Engineer: How does a binder grip a helical surface where leucines and aromatic rings lie among glutamates and arginines? It has to cover nonpolar groups without stranding charges away from water. Here the target is FliS, a flagellar export chaperone from Bacillaceae, and the binder is a nanobody.

The target sequence is: MDYQKVKGKYEEASVVTASNNEIIILMIQKALQNLEKAKIAIQICNLPEKNRLLNQVQQIVLELMTYVNMQTEEGKRVLALYDYINRRLIEANIEKSVLKVNEVEEYFMELLAAWKDVKKQHVKLKCSKE

The starting nanobody is: EVQLVESGGGLVQPGGSLRLSCAASGFTRRIFFMAWFRQAPGKEREFVAESTRGGDTKYGASVVGRFTMSRDDSKNTVYLQMNSLRAEDTAVYYCAAPEGLPLSLEYAYWGQGTLVTVSS

Predicted structure:
Amino acid sequence: MDYQKVKGKYEEASVVTASNNEIIILMIQKALQNLEKAKIAIQICNLPEKNRLLNQVQQIVLELMTYVNMQTEEGKRVLALYDYINRRLIEANIEKSVLKVNEVEEYFMELLAAWKDVKKQHVKLKCSKE
Amino acid sequence: EVQLVESGGGLVQPGGSLRLSCAASGFTRRIFFMAWFRQAPGKEREFVAESTRGGDTKYGASVVGRFTMSRDDSKNTVYLQMNSLRAEDTAVYYCAAPEGLPLSLEYAYWGQGTLVTVSS
């Protein structure tokens, strides 16, 4: 089996099988961008921008919840974390609290790392089934 | 260094109560889930309770209604209030925490345990 045939198979599978994991990773990255901007908005007292950005992160969390299988114990744990994050975002917004935004940011950074690991495992499993 | 240190075990009569504590230190990240497990002699480790930072709790069927888990995140400490103790509650009780956030059921950090003995 030549290199071109093997390479084409991996690239074809990667294009055809774009996964929910890739969408989830992009949403978490967007949430992290908005959280960083929200901290700046709090610091400069730009309250309309703070509200807009934190509300956008809450909408991202609600969308992330739709990808979770709540019939599994892993899914139930992820939902518990997302629910806590939403409650903390509401508190951070009302209180104008950079500290609570930082806490939420830490959870998103950990989620990003975890979802990147899941993506790597799925790619490895596909390749090894050849 | 990450450490979980349990305390509060001891000898108690059936129907009695004990309160266990677990102090967590050395974590560089916020701990969202904390749990209690137990292991009786000759048995597999059994889930007892789990709590989130938000205060949501979950209990094993054998202890629901008798045990209450709580957290004090300002002290990085979790508690297990054990009421209406029975002989079958005799075990070494372990505090546990996952390494990261919750895409896995795996607990990476464990305390050394505290012995609870329920006997007449």
């Amino acid at each position: 089996m030549d290199y071109q045939k093997v390479k084409g198979k991996y690239e074809e599978a990667s294009v055809v099988t774009a996964s929910n994991n890739e969408i989830i990773i992009l949403m978490i990255q967007k949430a992290l961008q908005n959280l960083e901007k929200a901290k700046i908005a709090i610091q400069i007292c730009n309250l309309p921008e703070k509200n807009r950005l934190l509300n956008q992160v809450q909408q991202i969390v609600l969308e992330l919840m739709t990808y979770v299988n709540m019939q599994t114990e892993e899914g139930k744990r992820v939902l518990a974390l997302y629910d806590y994050i939403n409650r903390r975002l509401i508190e951070a917004n009302i209180e104008k609290s950079v500290l609570k935004v930082n806490e939420v940011e830490e959870y998103f950074m950990e989620l990003l790392a975890a979802w990147k690991d899941v993506k790597k495992q799925h790619v490895k499993l596909k390749c090894s089934k050849e | 260094e990450v450490q979980l240190v349990e305390s509060g075990g001891g000898l108690v009569q059936p129907g009695g109560s004990l309160r266990l504590s677990c102090a967590a230190s050395g974590f560089t990240r916020r701990i969202f889930f904390m749990a209690w497990f137990r292991q009786a002699p000759g048995k597999e480790r059994e889930f007892v309770a789990e709590s989130t930072r938000g205060g949501d709790t979950k209990y094993g069927a054998s202890v629901v209604g008798r045990f209450t888990m709580s957290r004090d995140d300002s002290k990085n400490t979790v508690y297990l209030q054990m009421n209406s103790l029975r002989a079958e509650d005799t075990a070494v009780y372990y505090c546990a925490a996952p390494e990261g956030l919750p895409l896995s059921l795996e607990y990476a950090y464990w305390g050394q345990g505290t012995l609870v003995t329920v006997s007449s």

Analyst: All the structures and binding effects we discuss are computed, and none is measured. Numbering runs sequentially along each chain, without an antibody scheme. Mutations are always in the binder, and each variant is compared with the reference, the best design so far.

Engineer: In the model, does R30H+E106R tighten or loosen the complex?

Analyst: It tightens the modelled complex and becomes the reference. In CDR1, R30 lies against target E103 and Y107 and forms a salt bridge with target E106. Histidine keeps those neighbours, trading the bridge for packing and hydrogen bonds, including one through its backbone. Binder position 106, in CDR3, makes no lasting contact either way. The compact ring may fit better, but neither mutation is tested alone.

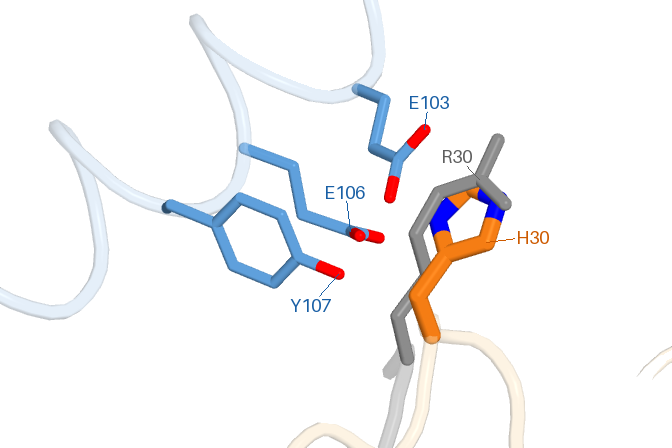
R30H beside target E103, E106 and Y107, with the old side chain gray, the new one orange and target residues blue. Only one of the repeated predictions is pictured each time, with dashes for its possible hydrogen bonds; a bond that most other predictions lack is treated as absent in the text.

Engineer: Does the F33Q+G100H variant lose affinity?

Analyst: Yes, predicted affinity falls. F33 in CDR1 rests on target R77, which glutamine only grazes, and binder F32 loses contact with target A80. In CDR3, histidine at 100 skims target E110 just as glycine does. Losing an aromatic face against arginine is a plausible cost, though the histidine may contribute.

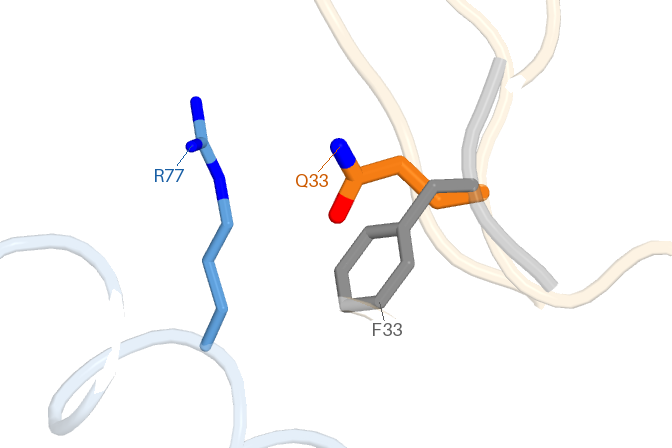
F33Q beside target R77.

Engineer: Does binding get worse or better with R29N+F33E?

Analyst: Much worse, the prediction says. In the reference, CDR1 residues R29 and F33 lean on target E106 and R77 respectively. The variant has no reliable placement, so its contacts are unknown. Both mutations make the loop more negative, which may suit the target's nearby glutamates poorly.

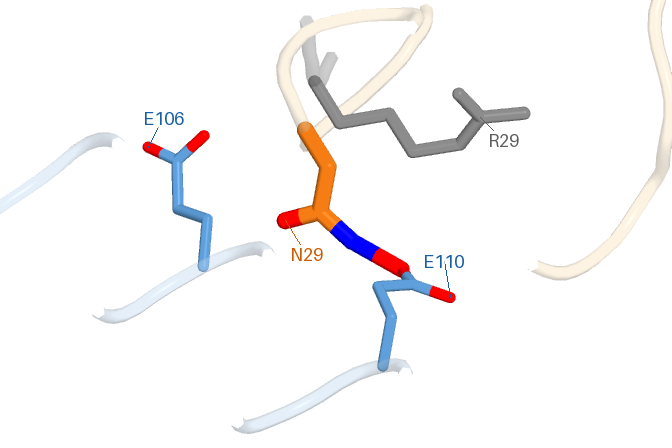
R29N with target E106 and E110.

Engineer: Is E50F+D56P a favourable change for binding?

Analyst: No, it is predicted to be strongly unfavourable. In CDR2, E50 forms a salt bridge with target R77, while D56 sits near the like charge of target D83. The model cannot place the variant with confidence. Any relief of repulsion is perhaps outweighed by losing the bridge or by proline constraining the loop.

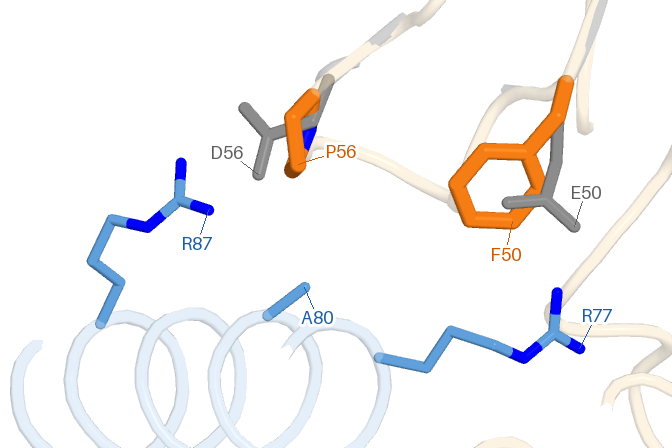
E50F+D56P laid onto the earlier design's pose, with target R77, A80 and R87.

Engineer: Relative to the reference, is R53Y+L105I a tighter or a looser binder?

Analyst: Far looser, as computed. R53 in CDR2 pairs with target E103 and both packs against and hydrogen-bonds to target Y84, despite the target's positive R88 nearby. L105 in CDR3 touches target E73 and R77. No dependable pose emerges for the variant. Tyrosine cannot supply the salt bridge, but the branched isoleucine could also be responsible.

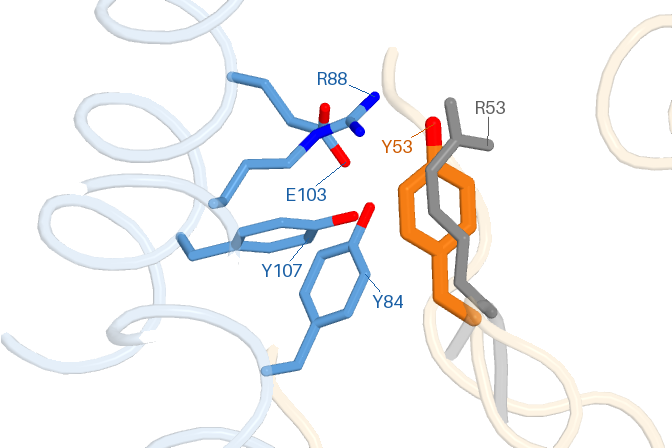
R53Y laid onto the earlier design's pose, with target Y84, R88, E103 and Y107.

Engineer: Assume R29I is introduced alone. Is binding predicted to drop?

Analyst: Yes, it is predicted to drop sharply. R29 lies against target E106, and with isoleucine the binding geometry becomes uncertain. Taken with the asparagine variant, this suggests that a long, positive side chain suits this acidic stretch.

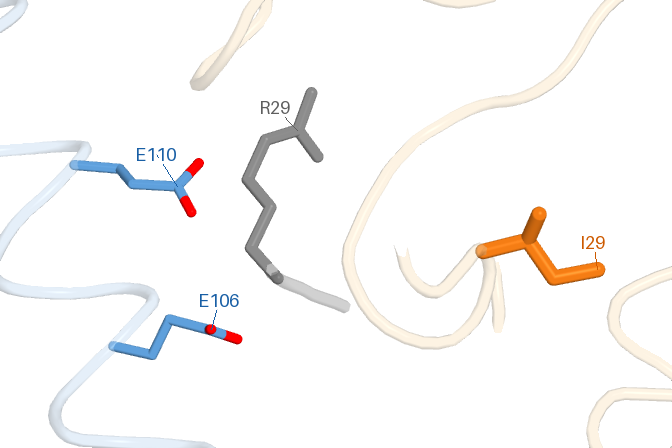
R29I laid onto the earlier design's pose, with target E106 and E110.

Engineer: Does G54A+S104H tighten or loosen the modelled complex?

Analyst: Neither; predicted binding is about the same, so the reference stays. Alanine in CDR2 settles against target Y84, which glycine only brushes. Position 104 in CDR3 swaps a glancing touch on target R77 for one on V118. Binder H30 stops packing against target E106, so small gains and losses may cancel.

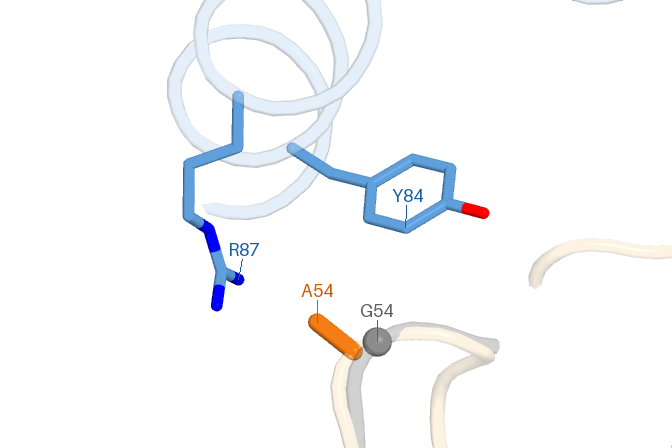
G54A beside target Y84 and R87.

Engineer: Does the T52N+Y107R variant lose affinity?

Analyst: No, it gains predicted affinity, and both mutations carry forward. Position 52 in CDR2 hardly reaches target A80 before or after. Binder Y107 in CDR3 hydrogen-bonds to target R77, whereas the arginine finds no stable partner. These contacts do not explain the gain, which may be indirect. The binder's G54 backbone now bonds to target R87, and its L103 gains packing and a backbone hydrogen bond with target R77 while leaving W115.

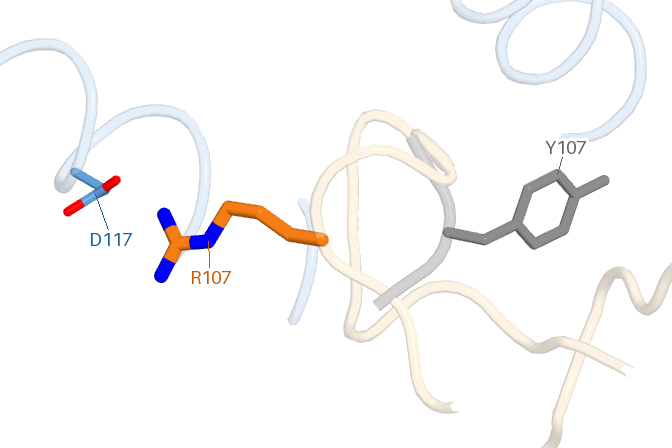
Y107R with target D117, the old binder laid onto the new pose.

Engineer: Does binding get worse or better with R53N+R106T?

Analyst: Worse, by prediction. Asparagine at 53 still lies against target Y84 and bonds to target Y107, but loses the E103 salt bridge and the Y84 hydrogen bond. Binder H30 also loses its backbone bond to target E106. Binder position 106 remains unengaged, so 53 looks the likelier cause.

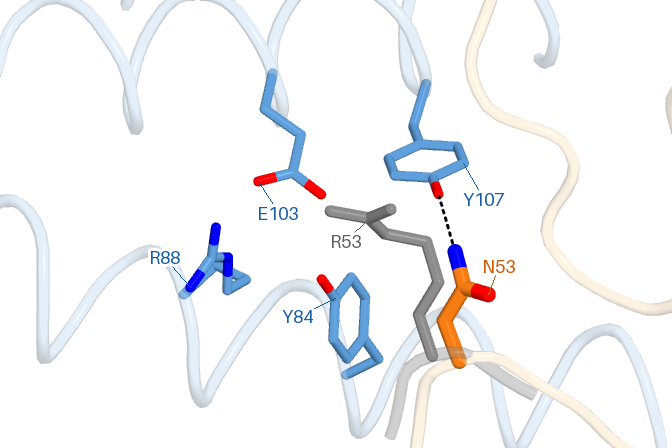
R53N among target Y84, R88, E103 and Y107.

Engineer: Is G54P+L101I a favourable change?

Analyst: No, it is computed to be very unfavourable. Proline meets target Y84 but gives up glycine's backbone bond to target R87. In CDR3, isoleucine keeps leucine's contacts with target L81, E110 and L111 and adds A114, while binder S104 loses a hydrogen bond to target E74. Backbone strain from proline is possible, but the contacts alone hardly explain so large a loss.

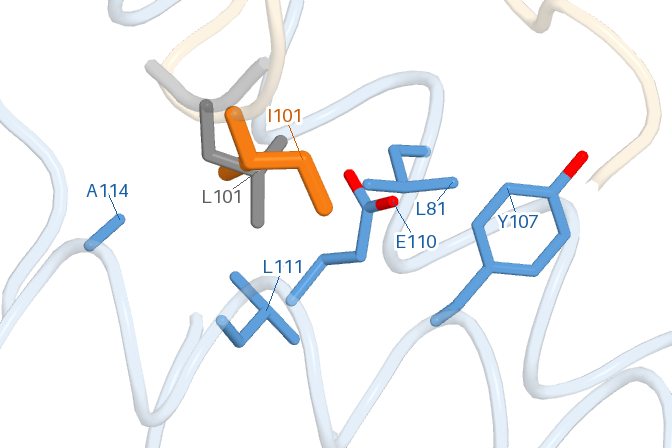
L101I among target L81, Y107, E110, L111 and A114.

Engineer: Is R53N alone a tighter or a looser binder than the reference?

Analyst: Looser, in the model. The bridge to target E103 and the hydrogen bond to target Y84 disappear again, as does binder H30's backbone bond, and binder L101 leaves target L81. This isolates the cost to position 53, where arginine's reach and charge apparently outweigh any repulsion from target R88.

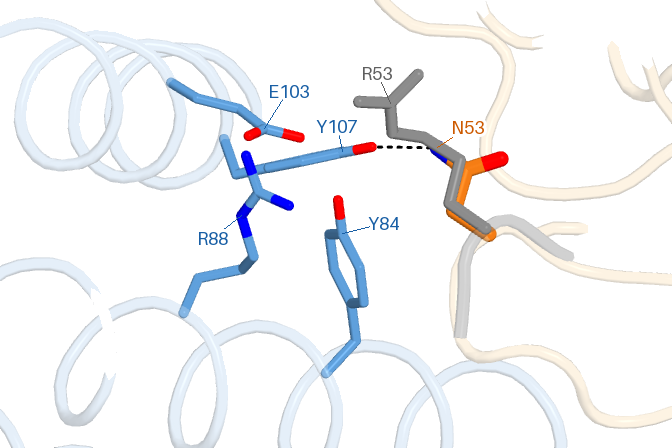
R53N with target Y84, R88, E103 and Y107.

Engineer: Assume G100L is introduced. Is binding predicted to drop?

Analyst: No, it is predicted to rise, and this becomes the reference. Glycine has no persistent contact, while leucine nestles against target L81, Y107, E110 and L111, with a backbone hydrogen bond to E110. The pose shifts: binder L101 moves from target L81 and E110 to A114 and W115, and binder R29 leaves E110. Leucine seems to cover a largely nonpolar patch, freeing its neighbour to reach further along the helix.

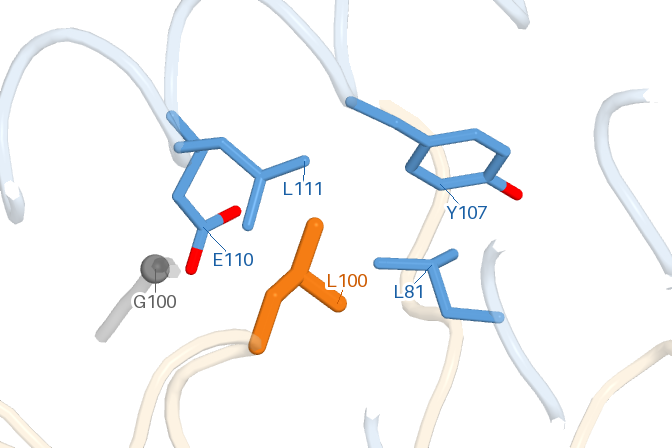
G100L with target L81, Y107, E110 and L111, the old binder laid onto the new pose.

Engineer: In the model, does L105R tighten or loosen the complex?

Analyst: Neither; modelled binding is roughly level, and the reference is unchanged. Leucine only skims target Q4, while arginine rests on target Q121. Binder E50 and E99 gain hydrogen bonds to target Y3 and Q4, and binder L101 reaches target L111. The new polar contacts may merely repay the cost of shedding water.

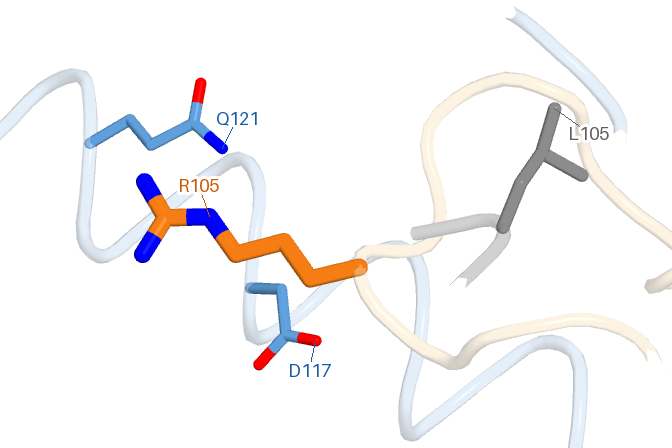
L105R with target D117 and Q121, the old binder laid onto the new pose.

Engineer: Does the F33I+G54N variant lose affinity?

Analyst: Yes, a loss is predicted. Isoleucine still meets target R77. Asparagine turns glycine's faint contacts into packing on target Y84 and hydrogen bonds to R87 and the A80 backbone. The pose shifts, binder R29 regains target E110, and binder H30's backbone bond moves from target E106 to Y107. The missing ring or the lost glycine flexibility may outweigh the added contacts.

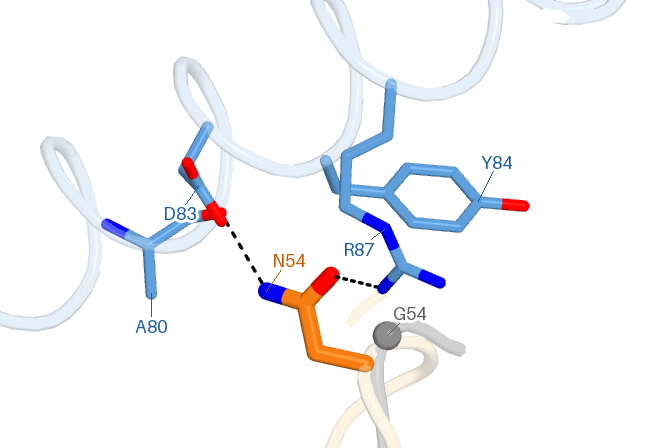
G54N with target A80, D83, Y84 and R87.

Engineer: Does binding get worse or better with L103F+L105R?

Analyst: Better, according to the prediction, and both are kept. In CDR3, L103 touches target E11, E12, V15 and V118. Phenylalanine gives up E11 but adds A114 and W115. R105 replaces leucine's slight touch on target Q4 with packing and a backbone hydrogen bond to target D117. Since L105R alone is neutral, the broader nonpolar ring probably drives the gain, possibly in concert with the arginine.

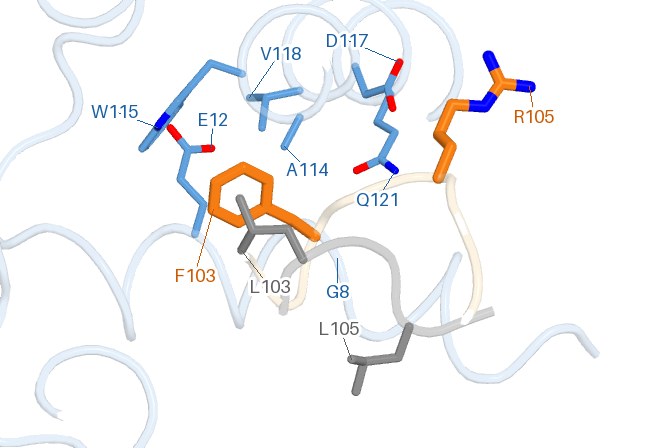
L103F+L105R with target E12, A114, W115, D117 and V118.

Engineer: Which design is best overall?

Analyst: The one carrying R30H+T52N+G100L+L103F+L105R+E106R+Y107R. It is predicted to bind far better than the start, with a confidently modelled interface.

Its sequence is: EVQLVESGGGLVQPGGSLRLSCAASGFTRHIFFMAWFRQAPGKEREFVAESNRGGDTKYGASVVGRFTMSRDDSKNTVYLQMNSLRAEDTAVYYCAAPELLPFSRRRAYWGQGTLVTVSS

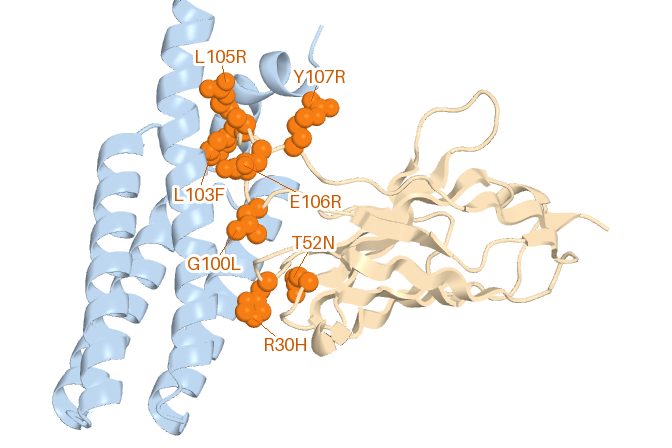
The final complex, with the target pale blue, the binder pale orange and side chains that differ from the start as orange spheres.

Engineer: What does this target want from a binder?

Analyst: The predictions favour a nonpolar centre with matched polar edges. Binder L100, L101 and F103 cover the target's L81, Y107, L111, A114, W115, V118 and V15, while binder F32 lies against target A80, L81 and Y84. Around them, binder R53 reaches target E103, H30 hydrogen-bonds to target E106, K58 pairs with target E73, and F33 and E50 offer target R77 a ring and a negative charge.

They also favour keeping arginine at 29, although it has no prominent contact in the final pose, and they argue against shortening R53 to asparagine. Replacing F33 or E50, or putting proline in CDR2, looks risky, though that evidence comes from paired mutations. Extra hydrogen bonds alone do not reliably improve predicted binding; the clearest isolated gain comes from placing leucine on the target's nonpolar patch.